Scientist: The target is the B5 domain of the phenylalanine--tRNA ligase beta subunit from Geobacillus kaustophilus: QDSVVVTVTLERINGVLGTAMSKEEVAAILSNLQFPFTEDNGTFTIHVPSRRRDIAIEEDIIEEVARLYGYDRLPA

The starting antibody Fv, numbered sequentially along each chain, is: VH: EVQLQQSGPELVKPGASVKVSCKASGYTFTRFVLYWVKQNHGESLEWIAYINPADGKTFYNQKFQGKATVTLDKSSSTAFMHLNSLTSEDSAVYYCARMFLALDFWGQGTLVTVSA VL: QAVVTQESALTTSPGETVTLTCRSSTGAVTRSNYVNWVQEKPDHLFSGLIGVANKRVPGVPARFSGSLTGDKAVLTITGAQTEDEAIYFCALRQGKHLVFGGGTKLTVL

Here is the predicted structure of the unmutated complex.
């Protein structure tokens, strides 16, 4: 019951990062983080496990998405 | 390399419209968001809009809602910005820029001059 | 909405460390502002330096670094070079908007 809930939109993630990810791509990243979430019309409601006390707000999620998306997906 | 090539300068009369183009090369056009920026007299910059080229969704600065319309053509890897009902306050240099973590690559700018 | 303030001009010398600041009229600059730093060289030659407060664009020299210090965003040039003479803009995201500062003209003598 002590999990942190963070809400962030696909549009916000893509706008900030400049990526054109689908909601399925973001969902896959969240699944890889083992963060439970729901998604409705591009809005993610994310339940951050207590093991990740460093993740509490929108920008924490956006930074994790950027990290897992990775520079190896950039054009050369 | 990554390049954003913009259309040439425009000299137009008040009340007219202009369409600025921004052709992307050297990267996969549909994978990165494009921003449009106005450089006003005396160097100040204002964000106008951005567009996600994968799905065509656009997001506008409220100040430019109704003034600017951003579109794209995926087949030519080109984005467009249409400015309507021009006044002298619209005289500026307009840029497209790619966002990936940062506004990393910019077009050369398009000078728009509105003169009676 | 917010006014974003930068030093209007700074002068440094080759080899020196110089810091440029970026402040917001609405409060402290935080991670939620996803700060960008952009360089303008003569004849409207723009390029990105830093995004998301501290992520250097690939190919940008390591002497450029971004950070959040106190209430402001900071661009640090460690060991400035003559080619760093340029105008530097910061940009802050506030809500749905991106707001640019007025730019700092850096002279390297």
């Amino acid at each position: 019951q002590d999990s942190v809930v963070v809400t962030v939109t696909l549009e916000r993630i893509n706008g900030v990062l400049g990526t054109a990810m689908s909601k399925e791509e973001v969902a896959a990243i969240l699944s890889n983080l083992q963060f439970p979430f729901t998604e409705d019309n591009g809005t993610f409601t994310i339940h951050v496990p207590s093991r990740r006390r460093d993740i509490a707000i929108e920008e924490d999620i956006i930074e994790e998405v950027a990290r897992l998306y990775g520079y190896d997906r950039l054009p050369a | 390399e990554v390049q954003l090539q913009q259309s040439g300068p425009e000299l137009v009369k008040p009340g007219a419209s202009v369409k600025v183009s921004c052709k992307a090369s050297g990267y996969t056009f549909t994978r990165f968001v494009l921003y449009w920026v106005k450089q006003n007299h005396g160097e100040s910059l204002e964000w106008i809009a951005y567009i996600n080229p994968a799905d065509g969704k656009t997001f506008y600065n409220q100040k430019f809602q109704g003034k600017a319309t951003v579109t794209l053509d995926k087949s030519s890897s080109t984005a467009f910005m249409h400015l309507n009902s021009l006044t002298s306050e619209d005289s500026a240099v307009y840029y497209c820029a790619r966002m990936f973590l940062a506004l990393d690559f910019w077009g050369q700018g398009t000078l728009v001059t509105v003169s009676a | 909405q917010a006014v974003v303030t930068q030093e209007s001009a700074l002068t440094t010398s080759p080899g020196e460390t110089v810091t440029l600041t970026c402040r917001s009229s609405t409060g402290a600059v935080t991670r939620s502002n996803y700060v960008n730093w952009v360089q303008e060289k003569p004849d409207h030659l723009f390029s990105g330096l830093i995004g998301v407060a501290n992520k250097r664009v690939p190919g940008v020299p390591a002497r450029f670094s971004g950070s959040l210090t106190g209430d402001k965003a900071v661009l640090t040039i460690t060991g400035a070079q003559t080619e760093d003479e340029a105008i530097y803009f910061c940009a802050l995201r506030q809500g749905k908007h991106l707001v640019f500062g007025g730019g700092t003209k850096l002279t390297v003598l």

Colleague: All structures and binding effects here are computed predictions, not experimental findings.

Scientist: What comes of heavy M99Y/L101M? Heavy Met99 rests on target Gly18, while heavy Leu101 contacts target Leu17 and Tyr71 and forms a backbone hydrogen bond with Leu17.

Colleague: The pair is predicted to weaken binding greatly. No reliable pose emerges, so neither swap can be singled out.

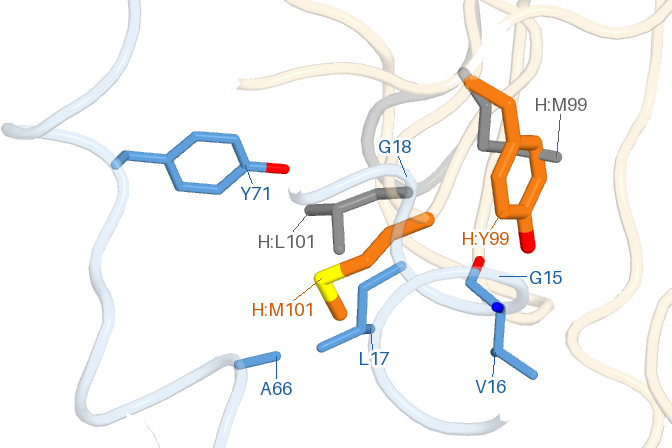
Heavy M99Y/L101M overlaid on the earlier pose near target Leu17 and Gly18, with old side chains gray, new ones orange and target residues blue. In every panel, a dashed line is a polar contact in that particular model; the description keeps to bonds found in a majority of the models.

Scientist: And heavy F100P with light R31L? Heavy Phe100 lies against target Thr19, Tyr69, Tyr71 and Leu74. Light Arg31 touches target Glu59 and forms salt bridges with Asp60 and Glu63.

Colleague: Predicted binding weakens sharply, with no dependable pose. Losing both an aromatic anchor and a charge pairing could explain it.

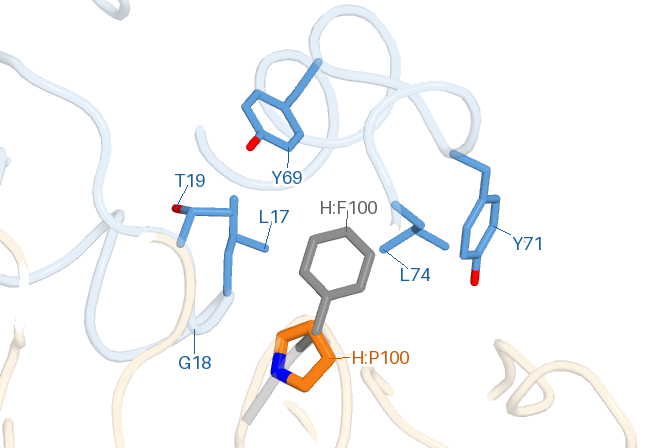
Heavy F100P overlaid on the earlier pose near target Thr19, Tyr69, Tyr71 and Leu74.

Scientist: What about heavy V33N with light V52L? Heavy Val33 sits on target Gly18, their backbones hydrogen-bonded, and light Val52 grazes target Glu63.

Colleague: This design is predicted to strengthen binding and becomes the incumbent. Heavy Asn33 keeps those contacts and adds a hydrogen bond to the target's Asn14 backbone, while the longer light Leu52 reaches target Leu17. Either could help.

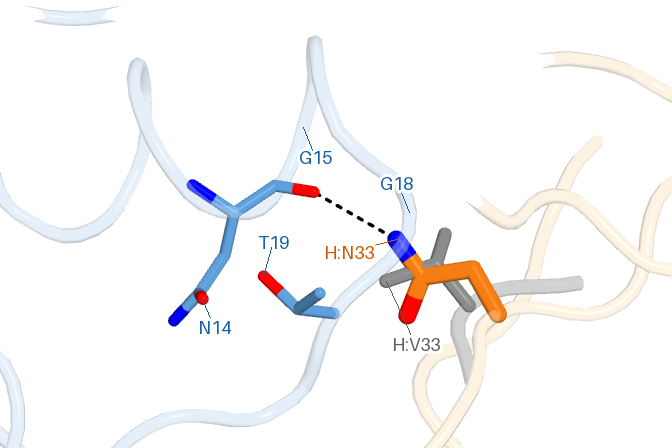
Heavy V33N with target Asn14, Gly15, Gly18 and Thr19.

Scientist: How does heavy M99L/L101Y with light R31F compare? The heavy positions contact target Gly18 and Leu17, and light Arg31 pairs with target Asp60 and Glu63.

Colleague: It is predicted to weaken binding, and the pose shifts. Heavy Leu99 still meets Gly18, but heavy Tyr101 keeps only its backbone bond. Light Phe31 touches target Glu59 without any salt bridges, a plausible cost.

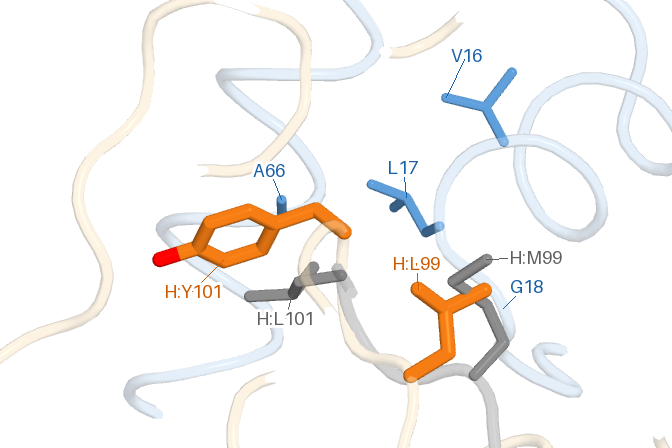
Heavy M99L/L101Y with target Leu17, Gly18 and Ala66.

Scientist: Take heavy N52L with light R31P/R93H. Heavy Asn52 brushes target Ala20, light Arg31 has its salt bridges, and light Arg93 contacts target Val16 and hydrogen-bonds to the Gly15 backbone.

Colleague: Binding is expected to weaken drastically, and no pose is trustworthy. Proline removes a charge and restricts the loop, though the other swaps may contribute.

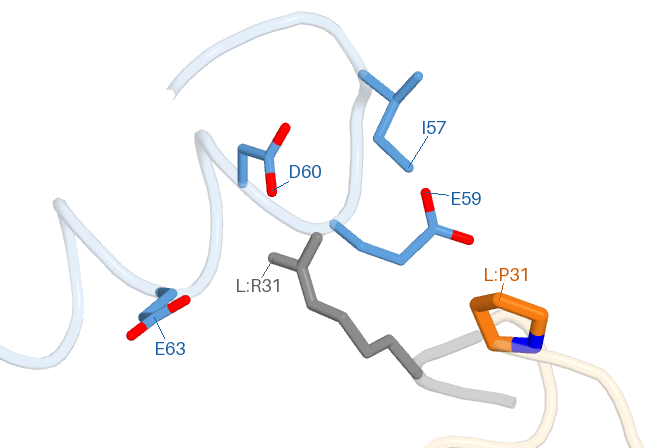
Light R31P with target Glu59, Asp60 and Glu63.

Scientist: And heavy N33Y/L101M? Heavy Asn33 hydrogen-bonds to the target backbone at Asn14 and Gly18, and heavy Leu101 holds target Leu17.

Colleague: These are predicted to strengthen binding, giving a new incumbent. Heavy Tyr33 spreads over target Asn14, Gly18 and Thr19, and heavy Met101 reaches target Ala66, with both backbone-to-backbone bonds intact. Glycine has no side chain, so a ring may lie there comfortably. Since heavy L101M is tolerated here, suspicion for the first design falls on heavy M99Y.

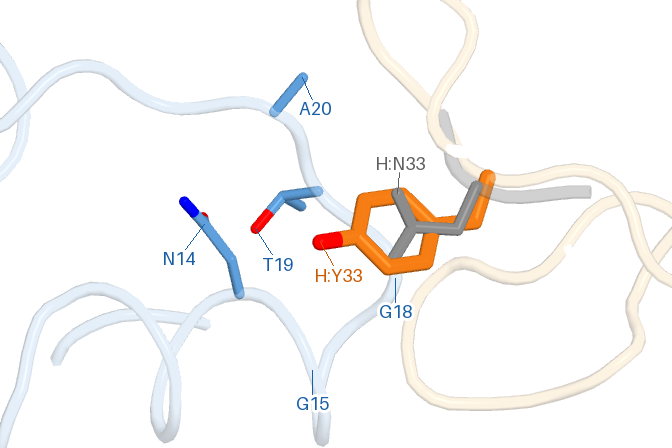
Heavy N33Y with target Asn14, Gly18 and Thr19.

Scientist: What of heavy D104F with light P58V? Neither original residue consistently touches the target.

Colleague: They are predicted to weaken binding severely, in a different pose. The replacements make no lasting contact either, so contacts don't explain it.

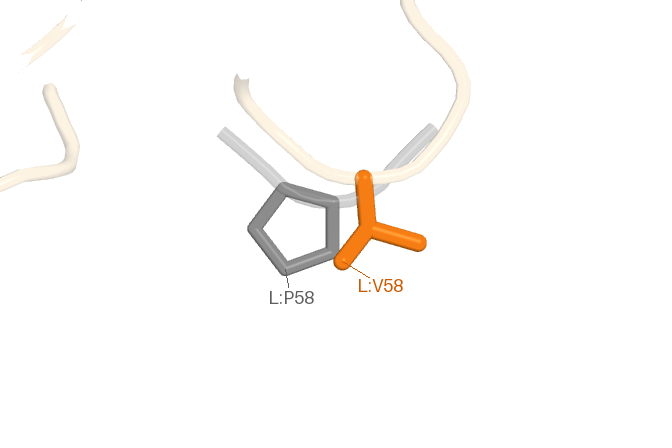
Light P58V, with the old binder overlaid on the new pose and no target residue close enough to draw.

Scientist: How about heavy T28S with light R31Y/S32H? Heavy Thr28 has no stable contact, light Arg31 pairs with target Asp60 and Glu63, and light Ser32 skims target Arg12 and Glu59.

Colleague: The prediction is much weaker binding. Light Tyr31 retains Glu59 and light His32 meets target Glu58, but the salt bridges vanish. A ring seems a poor substitute for charge on this acidic patch.

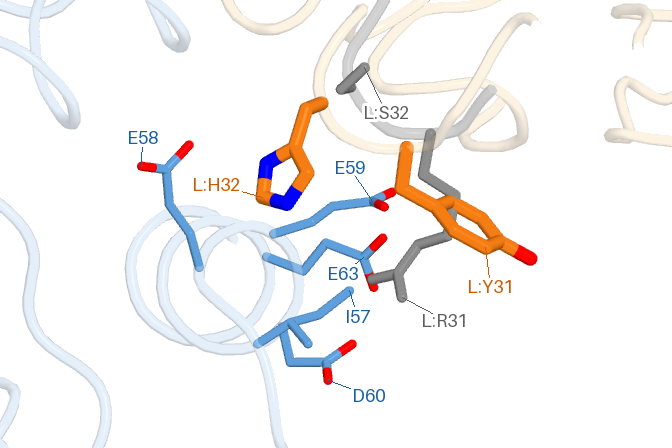
Light R31Y/S32H with target Glu58, Glu59, Asp60 and Glu63.

Scientist: And heavy Y27F/R31Q? Heavy Tyr27 makes no regular contact. Heavy Arg31 has a backbone bond with target Ala20 and a salt bridge with Glu25.

Colleague: Predicted binding is essentially unchanged, so the incumbent stays. Heavy Gln31 keeps the backbone bond and loses the salt bridge, which appears dispensable.

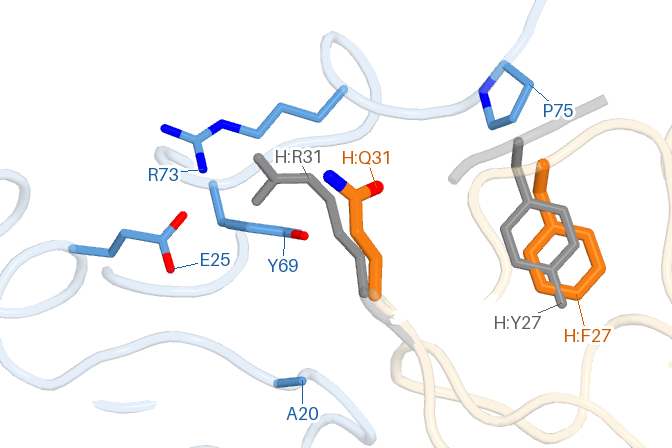
Heavy Y27F/R31Q with target Ala20, Glu25 and Tyr69.

Scientist: What happens with light R93L/G95N? Light Arg93 leans on target Val16, and light Gly95 just reaches target Arg12.

Colleague: Binding is predicted to hold level, and neither swap is kept. Light Leu93 grazes Arg12 and Val16, while light Asn95 has no persistent contact. Light position 93 apparently needs no charge.

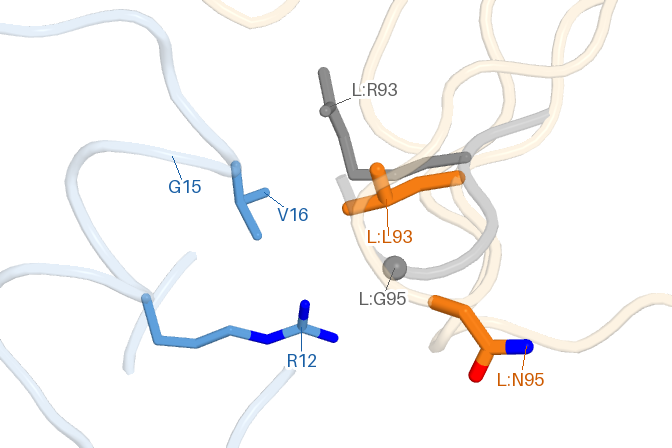
Light R93L/G95N with target Arg12, Gly15 and Val16.

Scientist: Consider heavy Y33M with light L52V. Heavy Tyr33 covers target Asn14, Gly18 and Thr19, and light Leu52 meets target Leu17.

Colleague: Together they are predicted to weaken binding. Heavy Met33 trades Thr19 for target Gly15, light Val52 still touches Leu17, and heavy Phe32 loses target Tyr69. A flexible chain may cover this surface less well than a ring, though the smaller valine could also matter.

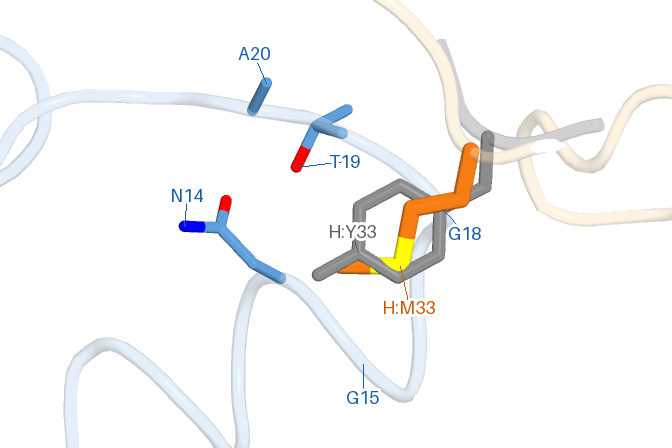
Heavy Y33M with target Asn14, Gly15, Gly18 and Thr19.

Scientist: And light L52V/G95W? Light Leu52 contacts target Leu17, while light Gly95 hardly touches target Arg12.

Colleague: Modelled binding weakens greatly, and the pose changes. Light Val52 now meets target Glu63, and light Trp95 lands on target Arg51, Arg52 and Asp54. The previous design has the same valine without that move, so the bulky tryptophan is the likelier cause.

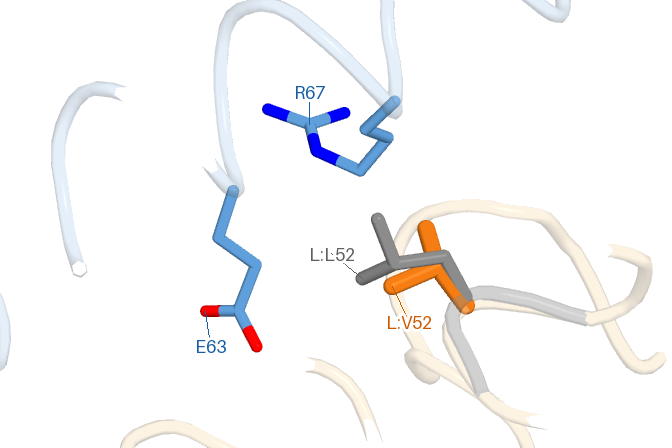
Light L52V near target Glu63 and Arg67, with the old binder overlaid on the new pose.

Scientist: What about heavy R31S with light K96V? Heavy Arg31 bonds to target Ala20 and pairs with Glu25, and light Lys96 pairs with target Glu11.

Colleague: They are predicted to make little difference, and the incumbent stands. Both salt bridges go, heavy Ser31 keeps the backbone bond, and light Arg93 regains its bond to target Gly15. Neither charge looks essential.

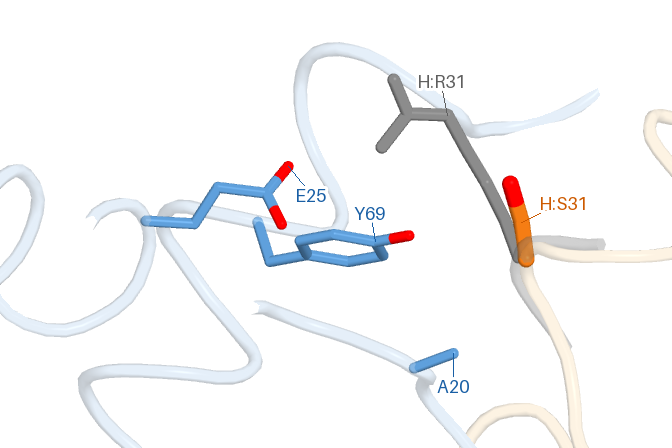
Heavy R31S with target Ala20, Glu25 and Tyr69.

Scientist: How does heavy M101A with light Y34A/R93L fare? Heavy Met101 bonds to target Leu17 and touches Ala66. Light Tyr34 contacts target Val16, Glu59 and Ile62 and hydrogen-bonds to Glu58, while light Arg93 rests on Val16.

Colleague: The trio is predicted to strengthen binding and becomes the incumbent. Heavy Ala101 keeps the backbone bond, light Ala34 only brushes Val16, and light Leu93 lies against it. Heavy Phe100 gains Ala66, and light Ser32 gains a backbone hydrogen bond to target Arg12. Smaller side chains may let the loops settle closer, although no swap is isolated.

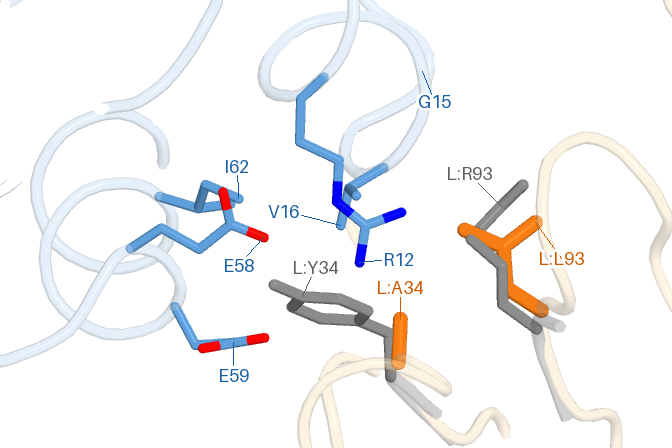
Light Y34A/R93L with target Arg12, Val16, Glu58, Glu59 and Ile62.

Scientist: And light R31K/L52E/K55S? Light Arg31 pairs with target Asp60 and Glu63, light Leu52 contacts target Leu17 and Glu63, and light Lys55 also pairs with Glu63.

Colleague: That combination is predicted to weaken binding. Light Lys31 keeps the Asp60 bridge, but both bridges to Glu63 disappear. Light Glu52 makes only glancing contacts and brings a negative charge near Glu63, which is probably unfavorable.

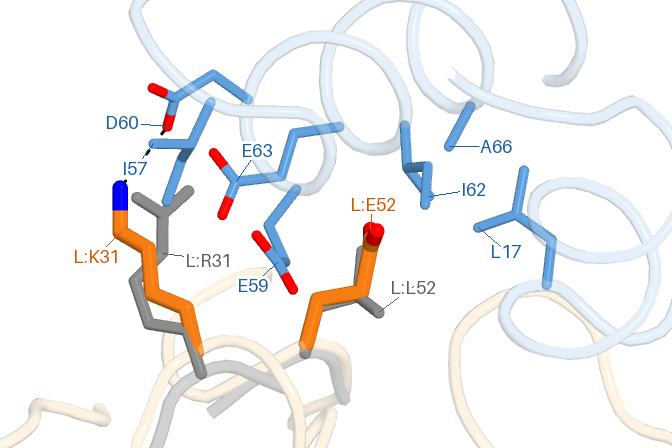
Light R31K/L52E with target Leu17, Asp60 and Glu63.

Scientist: Take heavy F32H/Y33R with light R31G. Heavy Phe32 contacts target Thr19 and Tyr69, heavy Tyr33 covers target Gly18 and Thr19, and light Arg31 holds the acidic patch.

Colleague: A large weakening is predicted, with no credible pose. Aromatic packing and charge pairing are disturbed together, so the blame can't be divided.

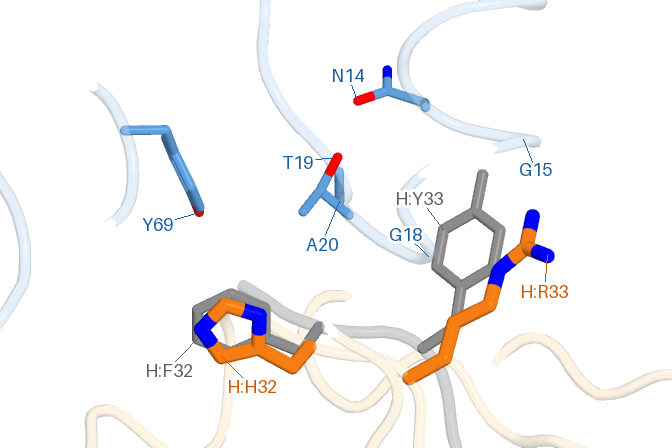
Heavy F32H/Y33R with target Gly18, Thr19 and Tyr69.

Scientist: What of heavy Y35F/F100Y? Heavy Tyr35 grazes target Gly15, and heavy Phe100 sits against target Thr19, Ala66, Tyr69 and Gly70.

Colleague: Moving the hydroxyl is predicted to weaken binding. Heavy Phe35 loses contact, yet heavy Tyr100 adds target Arg73 and hydrogen bonds to the Ala66 and Gly70 backbones. Those gains don't explain the result; burying a polar group may cost more than it returns, or the hydroxyl of heavy Tyr35 may matter.

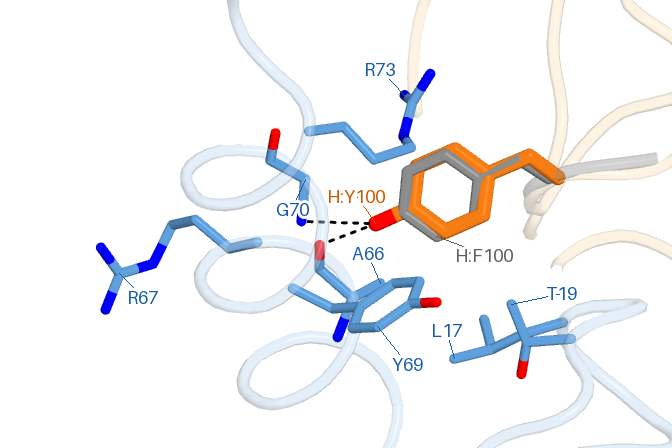
Heavy F100Y with target Thr19, Ala66, Tyr69, Gly70 and Arg73.

Scientist: And heavy F32Y with light L52A/K55L? Heavy Phe32 touches target Thr19 and Tyr69, light Leu52 meets target Leu17 and Glu63, and light Lys55 pairs with Glu63.

Colleague: Binding weakens in the prediction. Heavy Tyr32 keeps the same partners, but light Ala52 loses contact and light Leu55 touches Glu63 without a salt bridge. The light-chain losses seem the likelier explanation.

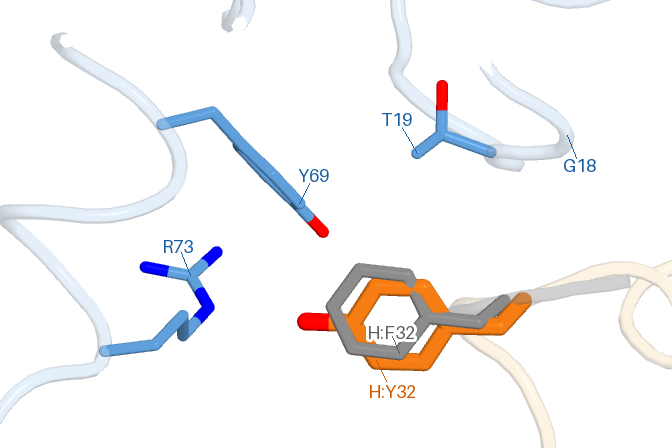
Heavy F32Y with target Gly18, Thr19, Tyr69 and Arg73.

Scientist: Which design is best overall?

Colleague: The incumbent, carrying heavy V33Y/L101A and light Y34A/V52L/R93L. It has a confidently modelled interface and is predicted to bind far more strongly than the start: VH: EVQLQQSGPELVKPGASVKVSCKASGYTFTRFYLYWVKQNHGESLEWIAYINPADGKTFYNQKFQGKATVTLDKSSSTAFMHLNSLTSEDSAVYYCARMFAALDFWGQGTLVTVSA VL: QAVVTQESALTTSPGETVTLTCRSSTGAVTRSNAVNWVQEKPDHLFSGLIGLANKRVPGVPARFSGSLTGDKAVLTITGAQTEDEAIYFCALLQGKHLVFGGGTKLTVL

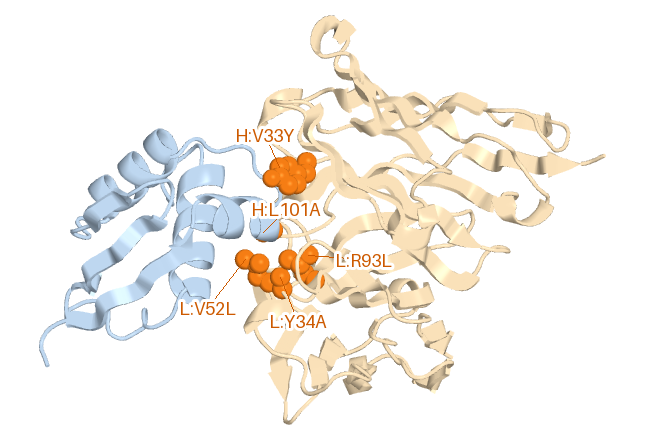
The final complex, with the target pale blue, the binder pale orange and side chains that differ from the start as orange spheres.

Scientist: So what does this target want?

Colleague: The predictions favor backbone hydrogen bonds from heavy positions 101, 33 and 31 to target Leu17, Gly18 and Ala20. Around them, they favor heavy Tyr33 and Met99 over Gly18, and heavy Phe32 and Phe100 against target Thr19 and Tyr69. Light Leu52 and Leu93 suit target Leu17 and Val16, with alanine leaving room at heavy 101 and light 34.

The target's acidic Asp60 and Glu63 appear to want positive partners, light Arg31 and Lys55. Every design replacing either fares worse, though always alongside other swaps, whereas the charges at heavy 31 and light 96 look optional. The predictions discourage an acid at light 52, bulky rings at heavy 99 or light 95, and assuming that residues without target contacts are free to change.